# Mutations in a nanobody modelled against UPF0235 protein COY07_02810

The target was UPF0235 protein COY07_02810, from Bacteria candidate phyla.

Target sequence, possibly a single domain: MNTKIVQLIEDLKAKSPLYIRVKVLPKSPKNEVVEVMEDGTYKIRIAAPAEGGKANAELIKFLKKALGANKITILSGKADRLKLIKVT

Starting nanobody, numbered sequentially along the chain: QVQLVQSGGGLVQAGGSLRLSCAASVRLSSLVYMGWYRQAPGKQRELVADITRDGRTDYADSGKGRFTISRDNAKNTVYLQMNRLKPEDTAVYYCHAIRLGYGIHQAWGQGTQVTVSS

The two are predicted to dock like this:
């Protein structure tokens, strides 16, 4: 398990909601957290195409499962590679 | 950085109304998210209502139908209208905002006590 994902899980348990910024890399062979960028942005590969909201839906599914969250909401950047995510 | 100054709390009888205000030190259009949270003694802080820059709102079940979040961009102020208040709404209410730039920048207001007497 990615150590950054483990930390996010612990942060979510300690306080909710949790806010993270993600940069989505669509059209990938699998869903995975690649790195945490210098500004704290999580770079995430998503196994779905960018168009038609497919990458967004897959991102939400991935994060909900990976973090054990009740709900994942894209607050900003629905049509953008850079997104603000609320995790509850 | 972003400063949030709250006003409008106080003591009110059950069934009454209050409007909380949260004035931002920046234009609201520069904030991607604003929200109202509350914390009662011995309880965890919980979301009450929020609004995104594009105007989407969400409400916790505890206040749905009674509370309304709104904003006045000209005054750089976000409001929480609270109607039909119950003693269970007694808490310190906090305004929250997020600006994106280099990282995620969060700001919190100083807190406003709301006390609802039966």
């Amino acid at each position: 398990m990615n150590t950054k994902i483990v930390q996010l899980i612990e942060d979510l348990k300690a306080k909710s909601p949790l806010y993270i910024r993600v940069k989505v890399l669509p059209k990938s062979p699998k869903n995975e957290v690649v790195e945490v960028m210098e500004d704290g942005t999580y770079k995430i590969r998503i196994a779905a195409p960018a168009e038609g909201g497919k990458a967004n839906a897959e991102l939400i599914k991935f994060l909900k499962k990976a973090l054990g969250a009740n709900k994942i909401t894209i607050l900003s950047g629905k049509a953008d590679r850079l997104k603000l995510i609320k995790v509850t | 950085q972003v400063q949030l100054v709250q006003s409008g709390g106080g003591l009110v009888q059950a069934g009454g109304s209050l409007r909380l205000s949260c004035a931002a030190s920046v234009r609201l259009s520069s904030l991607v998210y604003m929200g109202w949270y509350r914390q009662a003694p011995g309880k965890q802080r919980e979301l009450v209502a929020d609004i995104t820059r594009d105007g989407r709102t969400d409400y916790a079940d505890s206040g749905k139908g009674r509370f309304t979040i709104s904003r006045d961009n000209a005054k750089n102020t976000v409001y929480l209208q609270m109607n039909r208040l119950k003693p269970e709404d007694t808490a310190v209410y906090y305004c929250h905002a997020i600006r994106l730039g280099y990282g995620i920048h969060q700001a919190w207001g100083q807190g406003t006590q709301v006390t609802v007497s039966s």

All structures and binding outcomes were computational predictions, with no experiments behind them.

## p.Leu31Ile

The mutation p.Leu31Ile lay in CDR1 of the starting binder, which could not be placed reliably on the target. Its predicted effect was a probable improvement, and the mutant became the incumbent. Ile31 formed no persistent contact with the target, so the contacts left the gain unexplained.

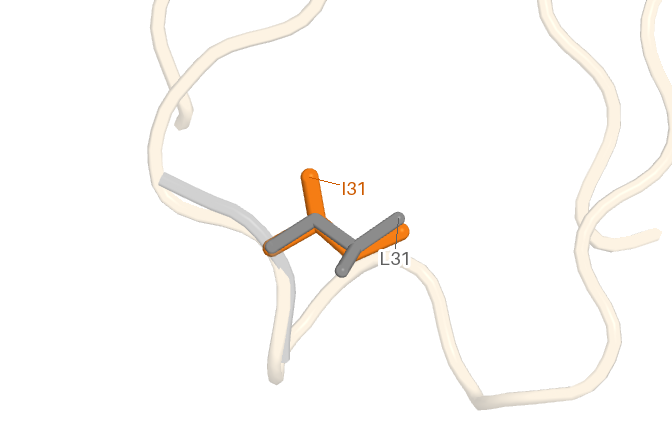
Binder p.Leu31Ile, with no target residue near enough to draw; close-ups show old side chains in gray, new ones in orange and target residues in blue. Here and below, any dashes link polar atoms that lie close in one sampled model; the text follows the consensus of the predictions, so the two can differ.

## p.Ile31Leu/p.Tyr33Val/p.Tyr102Arg

Binder Ile31 had no stable contact, Tyr33 lay against target Tyr19 and Leu75, and Tyr102 in CDR3 met target Glu38 and Asp39, hydrogen-bonding to the Glu38 backbone. Together, the mutations left the predicted hold far tighter, and all were retained. Val33 kept only target Leu75, and Arg102 made glancing contacts. Elsewhere, binder Thr52 lost target Leu75, but binder Val32, Leu47 and Asp58 gained target Leu84, Pro17 and a Lys86 salt bridge, respectively, suggesting better overall seating.

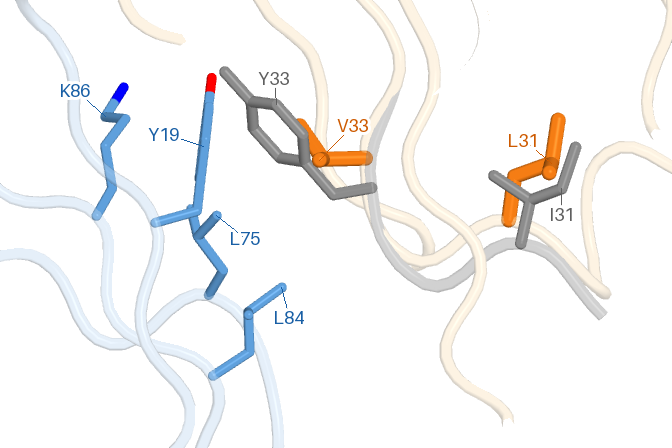
Binder p.Tyr33Val and p.Ile31Leu, with target Tyr19, Leu75, Leu84 and Lys86.

## p.Arg56Thr

Binder Arg56 in CDR2 hydrogen-bonded to the backbone of target Ile74 and Leu75, close to the like charge of target Lys78. Bearing threonine, the binder was predicted to bind with essentially unchanged strength, and the incumbent stayed. Thr56 made no lasting contact; relief from repulsion may have offset the lost hydrogen bonds.

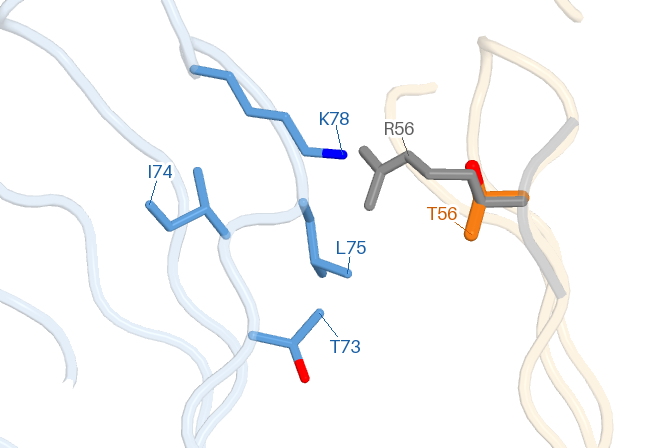
Binder p.Arg56Thr, with target Ile74, Leu75 and Lys78.

## p.His96Trp/p.Ile104Glu

In CDR3, binder His96 rested on target Tyr19, and Ile104 on target Ile20, Arg21 and Leu84. For this mutant, predicted affinity declined, and it was dropped. Trp96 still reached target Tyr19, but Glu104 disengaged, and binder Tyr37 lost target Pro17 and Tyr19. A carboxylate probably suited the largely nonpolar patch poorly, although the bulkier tryptophan could also have contributed.

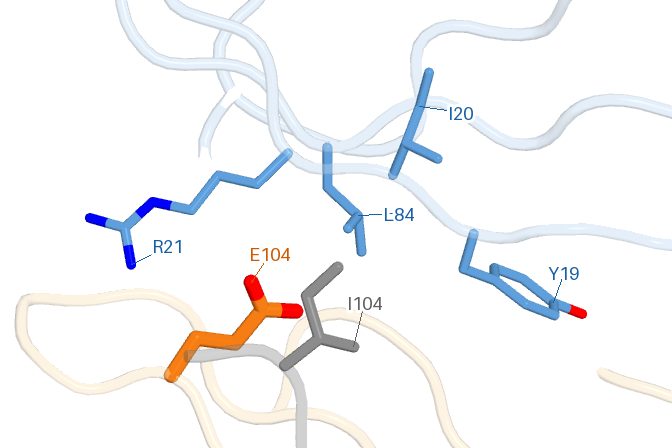
Binder p.Ile104Glu, with target Tyr19, Ile20, Arg21 and Leu84.

## p.Val32Ser/p.Asp50Gln/p.Gly101Gln

Binder Val32 contacted target Ser76 and Leu84, Asp50 formed a salt bridge with target Lys86, and the Gly101 backbone hydrogen-bonded to target Arg21. The mutations yielded a far looser predicted binder and were discarded. No reliable pose emerged. Losing nonpolar contact, a charge pair or glycine's flexibility could each have been responsible.

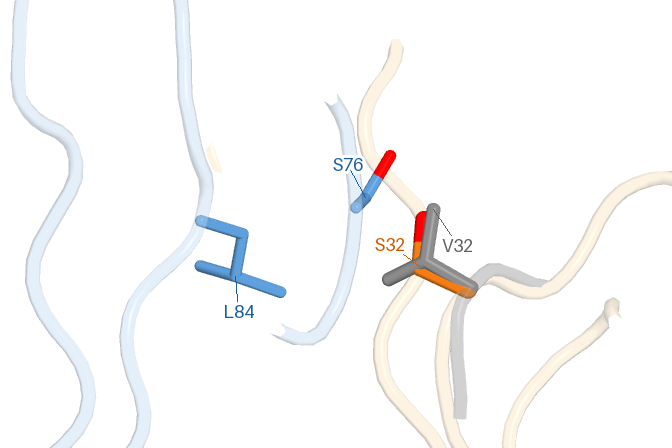
Binder p.Val32Ser, laid onto the earlier design's pose, with target Ser76 and Leu84.

## p.Asp50Asn/p.Gly103Ile/p.Ile104Glu

Binder Asp50 paired with target Lys86, Gly103 grazed target Arg21 and Asp39, and Ile104 covered target Ile20, Arg21 and Leu84. The combination was predicted to be highly detrimental to binding and was rejected. The binder's position became uncertain, perhaps because a salt bridge and a hydrophobic anchor were removed together.

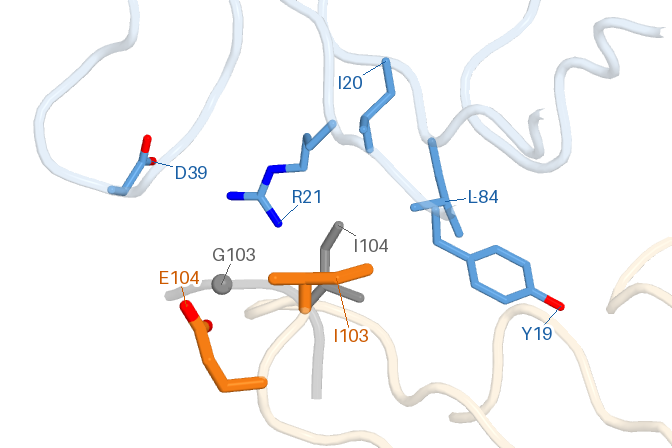
Binder p.Ile104Glu and p.Gly103Ile, laid onto the earlier design's pose, with target Ile20, Arg21, Asp39 and Leu84.

## p.His96Met/p.Ile98Val

Binder His96 and Ile98 both leaned on target Tyr19. The predicted effect was a probable large impairment, and the incumbent remained. Both replacements still touched that ring, but binder Leu100 lost target Leu84 and binder Gly101 lost its hydrogen bond to target Arg21. Altered packing at the base of CDR3 may have displaced the loop's tip.

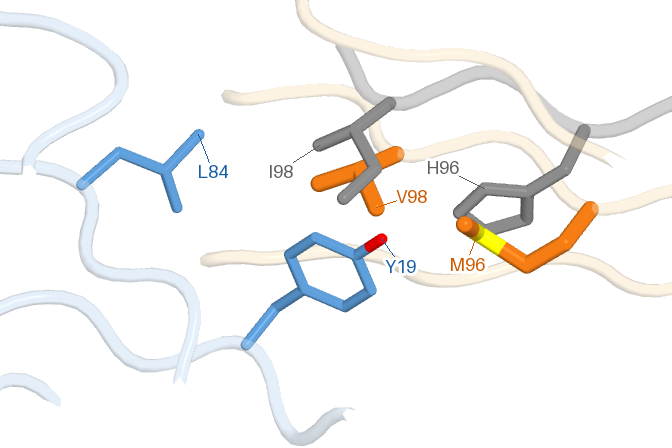
Binder p.Ile98Val and p.His96Met, with target Tyr19 and Leu84.

## p.Val33Tyr/p.Gln106His

Binder Val33 touched target Leu75, while Gln106 only brushed target Tyr19. The mutations left the modelled hold far tighter, and this mutant became the incumbent. Tyr33 contacted both target residues and hydrogen-bonded to Tyr19, against which His106 also settled. Binder Thr52 and Leu100 gained target Leu75 and Arg21, respectively, while binder Val32 lost target Leu84. Enclosing the target tyrosine with two more rings plausibly explained the gain, though this comparison could not divide the credit.

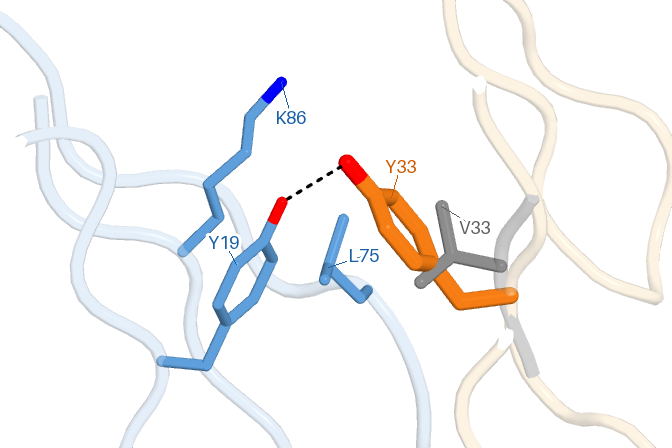
Binder p.Val33Tyr, with target Tyr19, Leu75 and Lys86.

## p.Arg56Ser/p.Arg102Tyr

Binder Arg56 bonded to the backbone of target Ile74 and Leu75 and lay against target Lys78; Arg102 now formed a salt bridge with target Glu38. Bearing both substitutions, the binder had about the same predicted binding strength, so neither was kept. Ser56 skimmed target Lys78 and Tyr102 rested on target Asp39, suggesting that both arginines were dispensable.

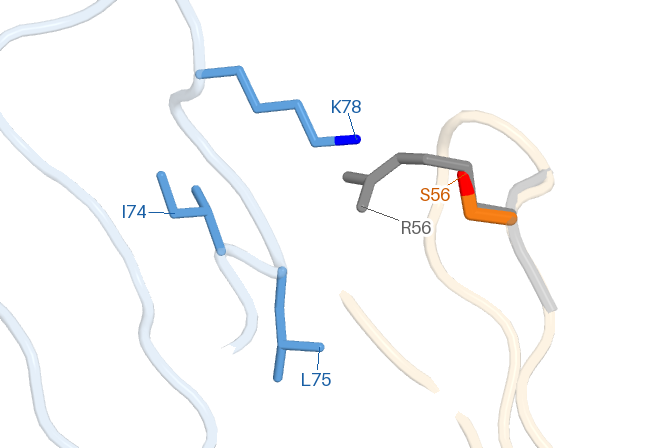
Binder p.Arg56Ser, with target Ile74, Leu75 and Lys78.

## p.Tyr33His

Binder Tyr33 contacted target Tyr19 and Leu75 and hydrogen-bonded to the former. For the histidine mutant, predicted affinity declined, and tyrosine was kept. His33 touched both residues but lacked the hydrogen bond, and binder Leu100 lost target Arg21. The shorter side chain probably could not replace the reach of tyrosine's hydroxyl.

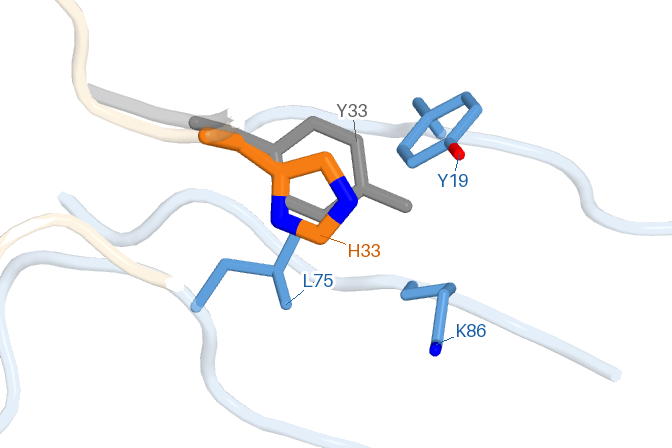
Binder p.Tyr33His, with target Tyr19, Leu75 and Lys86.

## p.Arg102Tyr

Binder Arg102 was salt-bridged to target Glu38. Tyrosine yielded a binder predicted to be roughly equivalent to the incumbent, which stayed. Tyr102 lay against target Glu38 and Asp39, and the backbone of binder Gly103 gained a hydrogen bond to target Arg21. These contacts may have compensated for the lost charge pair.

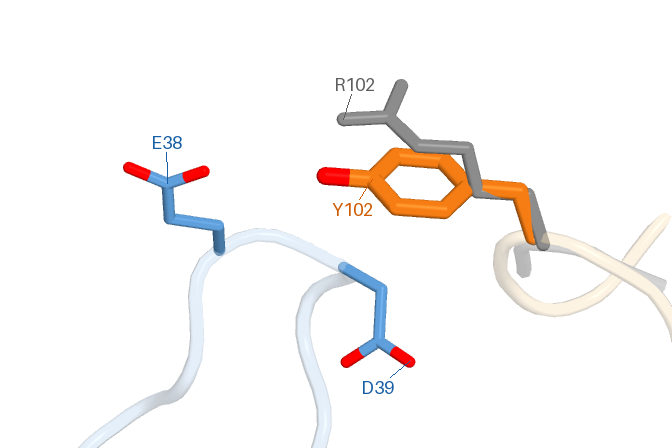
Binder p.Arg102Tyr, with target Glu38 and Asp39.

## p.Arg56Ser

Binder Arg56 hydrogen-bonded to the target backbone at Ile74 and Leu75, beside target Lys78. Serine alone was predicted to be about neutral for binding and was not adopted. It made only slight contact with target Lys78. As with threonine, losing both the bonds and the repulsion may have balanced out.

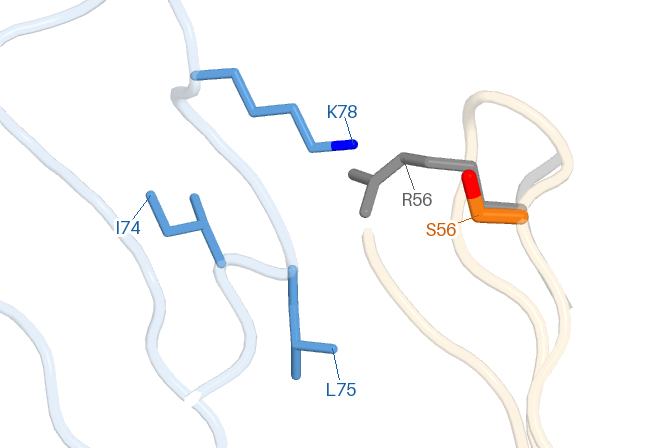
Binder p.Arg56Ser, with target Ile74, Leu75 and Lys78.

## p.Asp50Gln/p.Leu100Ile/p.Gly103Ile

Binder Asp50 paired with target Lys86, Leu100 sat against target Arg21 and Leu84, and Gly103 skimmed target Arg21 and Asp39. The prediction was a probable severe impairment, and the mutant was discarded. It had no dependable pose. Besides the missing charge, two β-branched residues may have distorted CDR3.

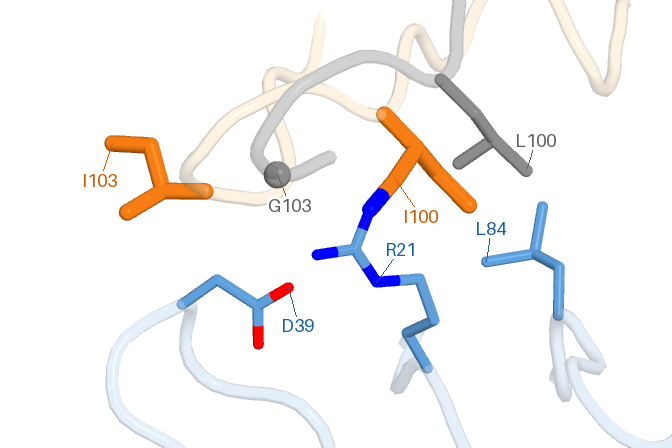
Binder p.Leu100Ile and p.Gly103Ile, with target Arg21, Asp39 and Leu84.

## p.Tyr33Lys/p.Arg56Lys/p.Leu100Asp

Binder Tyr33 engaged target Tyr19 and Leu75, Arg56 met target Ile74, Leu75 and Lys78, and Leu100 contacted target Arg21 and Leu84. The mutations left the predicted hold far looser and were rejected. The complex could not be modelled with confidence. Charges at binder positions 33 and 100, both facing target leucines, seemed likelier causes than the conservative change at 56.

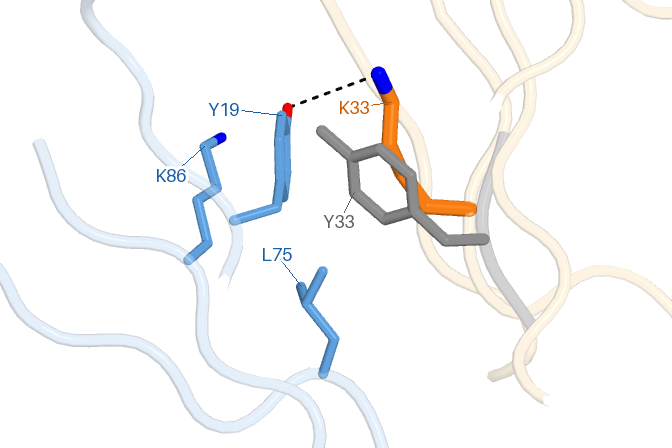
Binder p.Tyr33Lys, with target Tyr19, Leu75 and Lys86.

## p.Asp50Tyr/p.Gly103Phe

Binder Asp50 countered the charge of target Lys86, and Gly103 lightly touched target Arg21 and Asp39. Bearing two aromatic replacements, the binder was predicted to bind far less strongly, and the incumbent stood. No trustworthy pose was found, possibly through crowding or loss of the salt bridge.

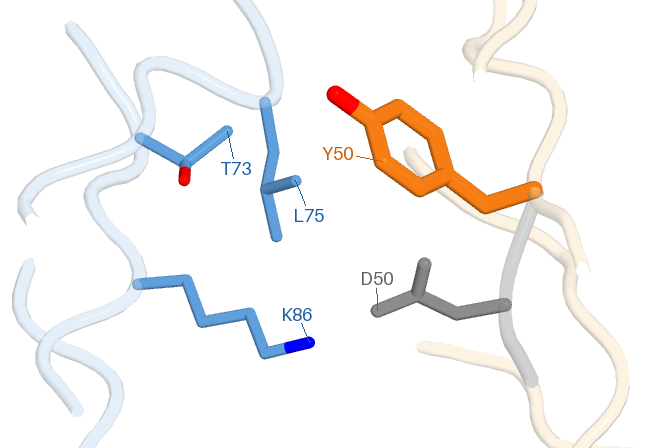
Binder p.Asp50Tyr, with target Thr73, Leu75 and Lys86.

## p.Leu31Ile/p.Arg56Ser

Binder Leu31 had no regular target contact, whereas Arg56 touched target Ile74, Leu75 and Lys78. Predicted affinity held roughly steady, and neither mutation was kept. Ile31 remained unengaged and Ser56 grazed target Lys78. The earlier benefit of isoleucine thus did not recur in this background.

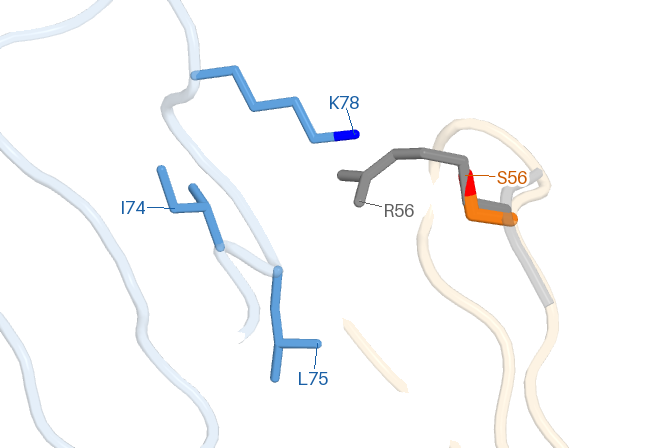
Binder p.Arg56Ser, with target Ile74, Leu75 and Lys78.

## p.Tyr33Met/p.Gly101Tyr

Binder Tyr33 bridged target Tyr19 and Leu75, and the Gly101 backbone bonded to target Arg21. The mutations yielded a much looser modelled binder and were dropped. Met33 kept both contacts without the hydrogen bond to target Tyr19, Tyr101 made no consistent contact, and neighbouring packing rearranged. Losing both hydrogen bonds plausibly loosened the fit.

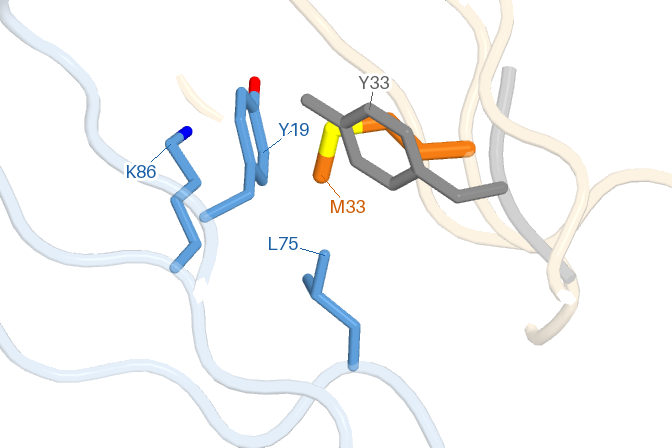
Binder p.Tyr33Met, with target Tyr19, Leu75 and Lys86.

## p.Tyr33Val/p.Leu100Gln/p.Ile104Val

Binder Tyr33 engaged target Tyr19 and Leu75; Leu100 and Ile104 shared target Arg21 and Leu84, with Ile104 also reaching target Ile20. The combination was predicted to be strongly detrimental and was rejected. Val33 lost target Tyr19, Gln100 disengaged, and Val104 exchanged target Arg21 for Tyr19. Binder Asp58 also lost a salt bridge to target Lys71. Smaller or more polar side chains probably covered the hydrophobic surface less well.

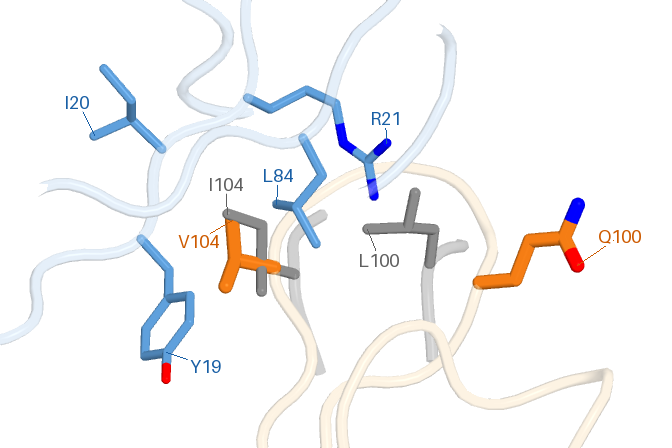
Binder p.Ile104Val and p.Leu100Gln, with target Tyr19, Ile20, Arg21 and Leu84.

## p.Asp50Ser/p.Ile98Tyr/p.Gly101Lys

Binder Asp50 paired with target Lys86, Ile98 contacted target Tyr19 and Leu84, and Gly101 bonded to target Arg21. The predicted effect was a probable major impairment, and the incumbent was retained. The binder could no longer be positioned reliably. The lost salt bridge, added bulk and a lysine near target Arg21 were all possible causes.

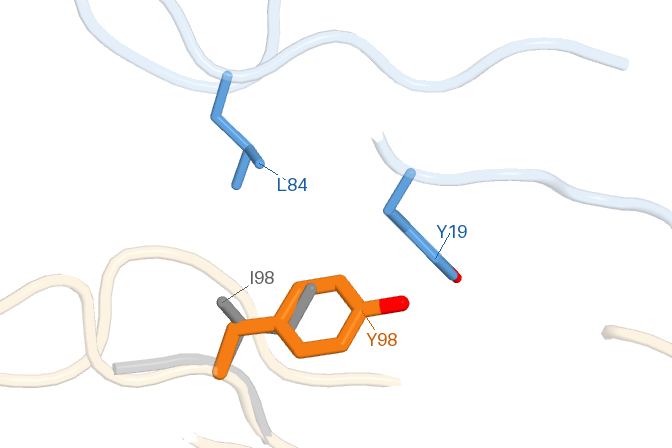
Binder p.Ile98Tyr, laid onto the earlier design's pose, with target Tyr19 and Leu84.

## Final design and the target's preferences

The best design was the p.Val33Tyr/p.Gln106His mutant: QVQLVQSGGGLVQAGGSLRLSCAASVRLSSLVYMGWYRQAPGKQRELVADITRDGRTDYADSGKGRFTISRDNAKNTVYLQMNRLKPEDTAVYYCHAIRLGRGIHHAWGQGTQVTVSS

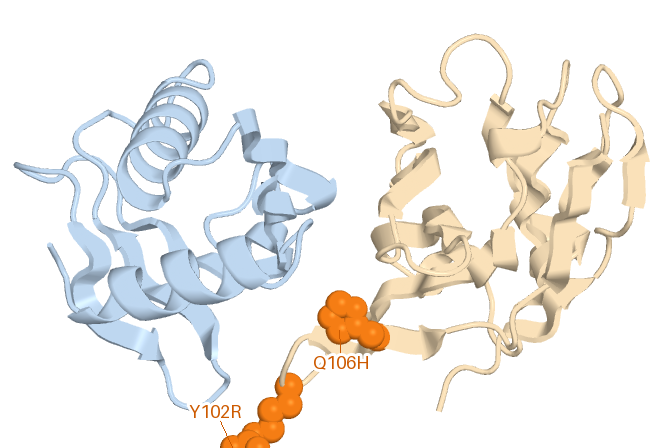
The final complex, with the target in pale blue, the binder in pale orange and side chains differing from the start as orange spheres.

This design had a confidently modelled interface and far better predicted binding than the start, from which it differed only by p.Tyr102Arg and p.Gln106His. Restoring Tyr102 made little difference, which pointed to binder His106 as the main source of the net gain.

The predictions favored surrounding target Tyr19 with binder Tyr33, framework Tyr37, His96, Ile98 and His106, with both tyrosines supplying hydrogen bonds. They also favored aliphatic side chains at binder positions 98, 100 and 104 over target Leu84, and glycine at 101, whose backbone bonded to target Arg21. Acidic binder residues Asp50 and Asp58 complemented target Lys86, with Asp58 also reaching target Lys71. Binder positions 31, 56 and 102 tolerated some variation.

The predictions disfavored shortening binder Tyr33 to histidine, placing polar or charged residues at 100 or 104, adding side chains at Gly101 or Gly103, and removing the charge of Asp50. Apart from the first, these changes were tested only in combinations, so their individual costs remained uncertain.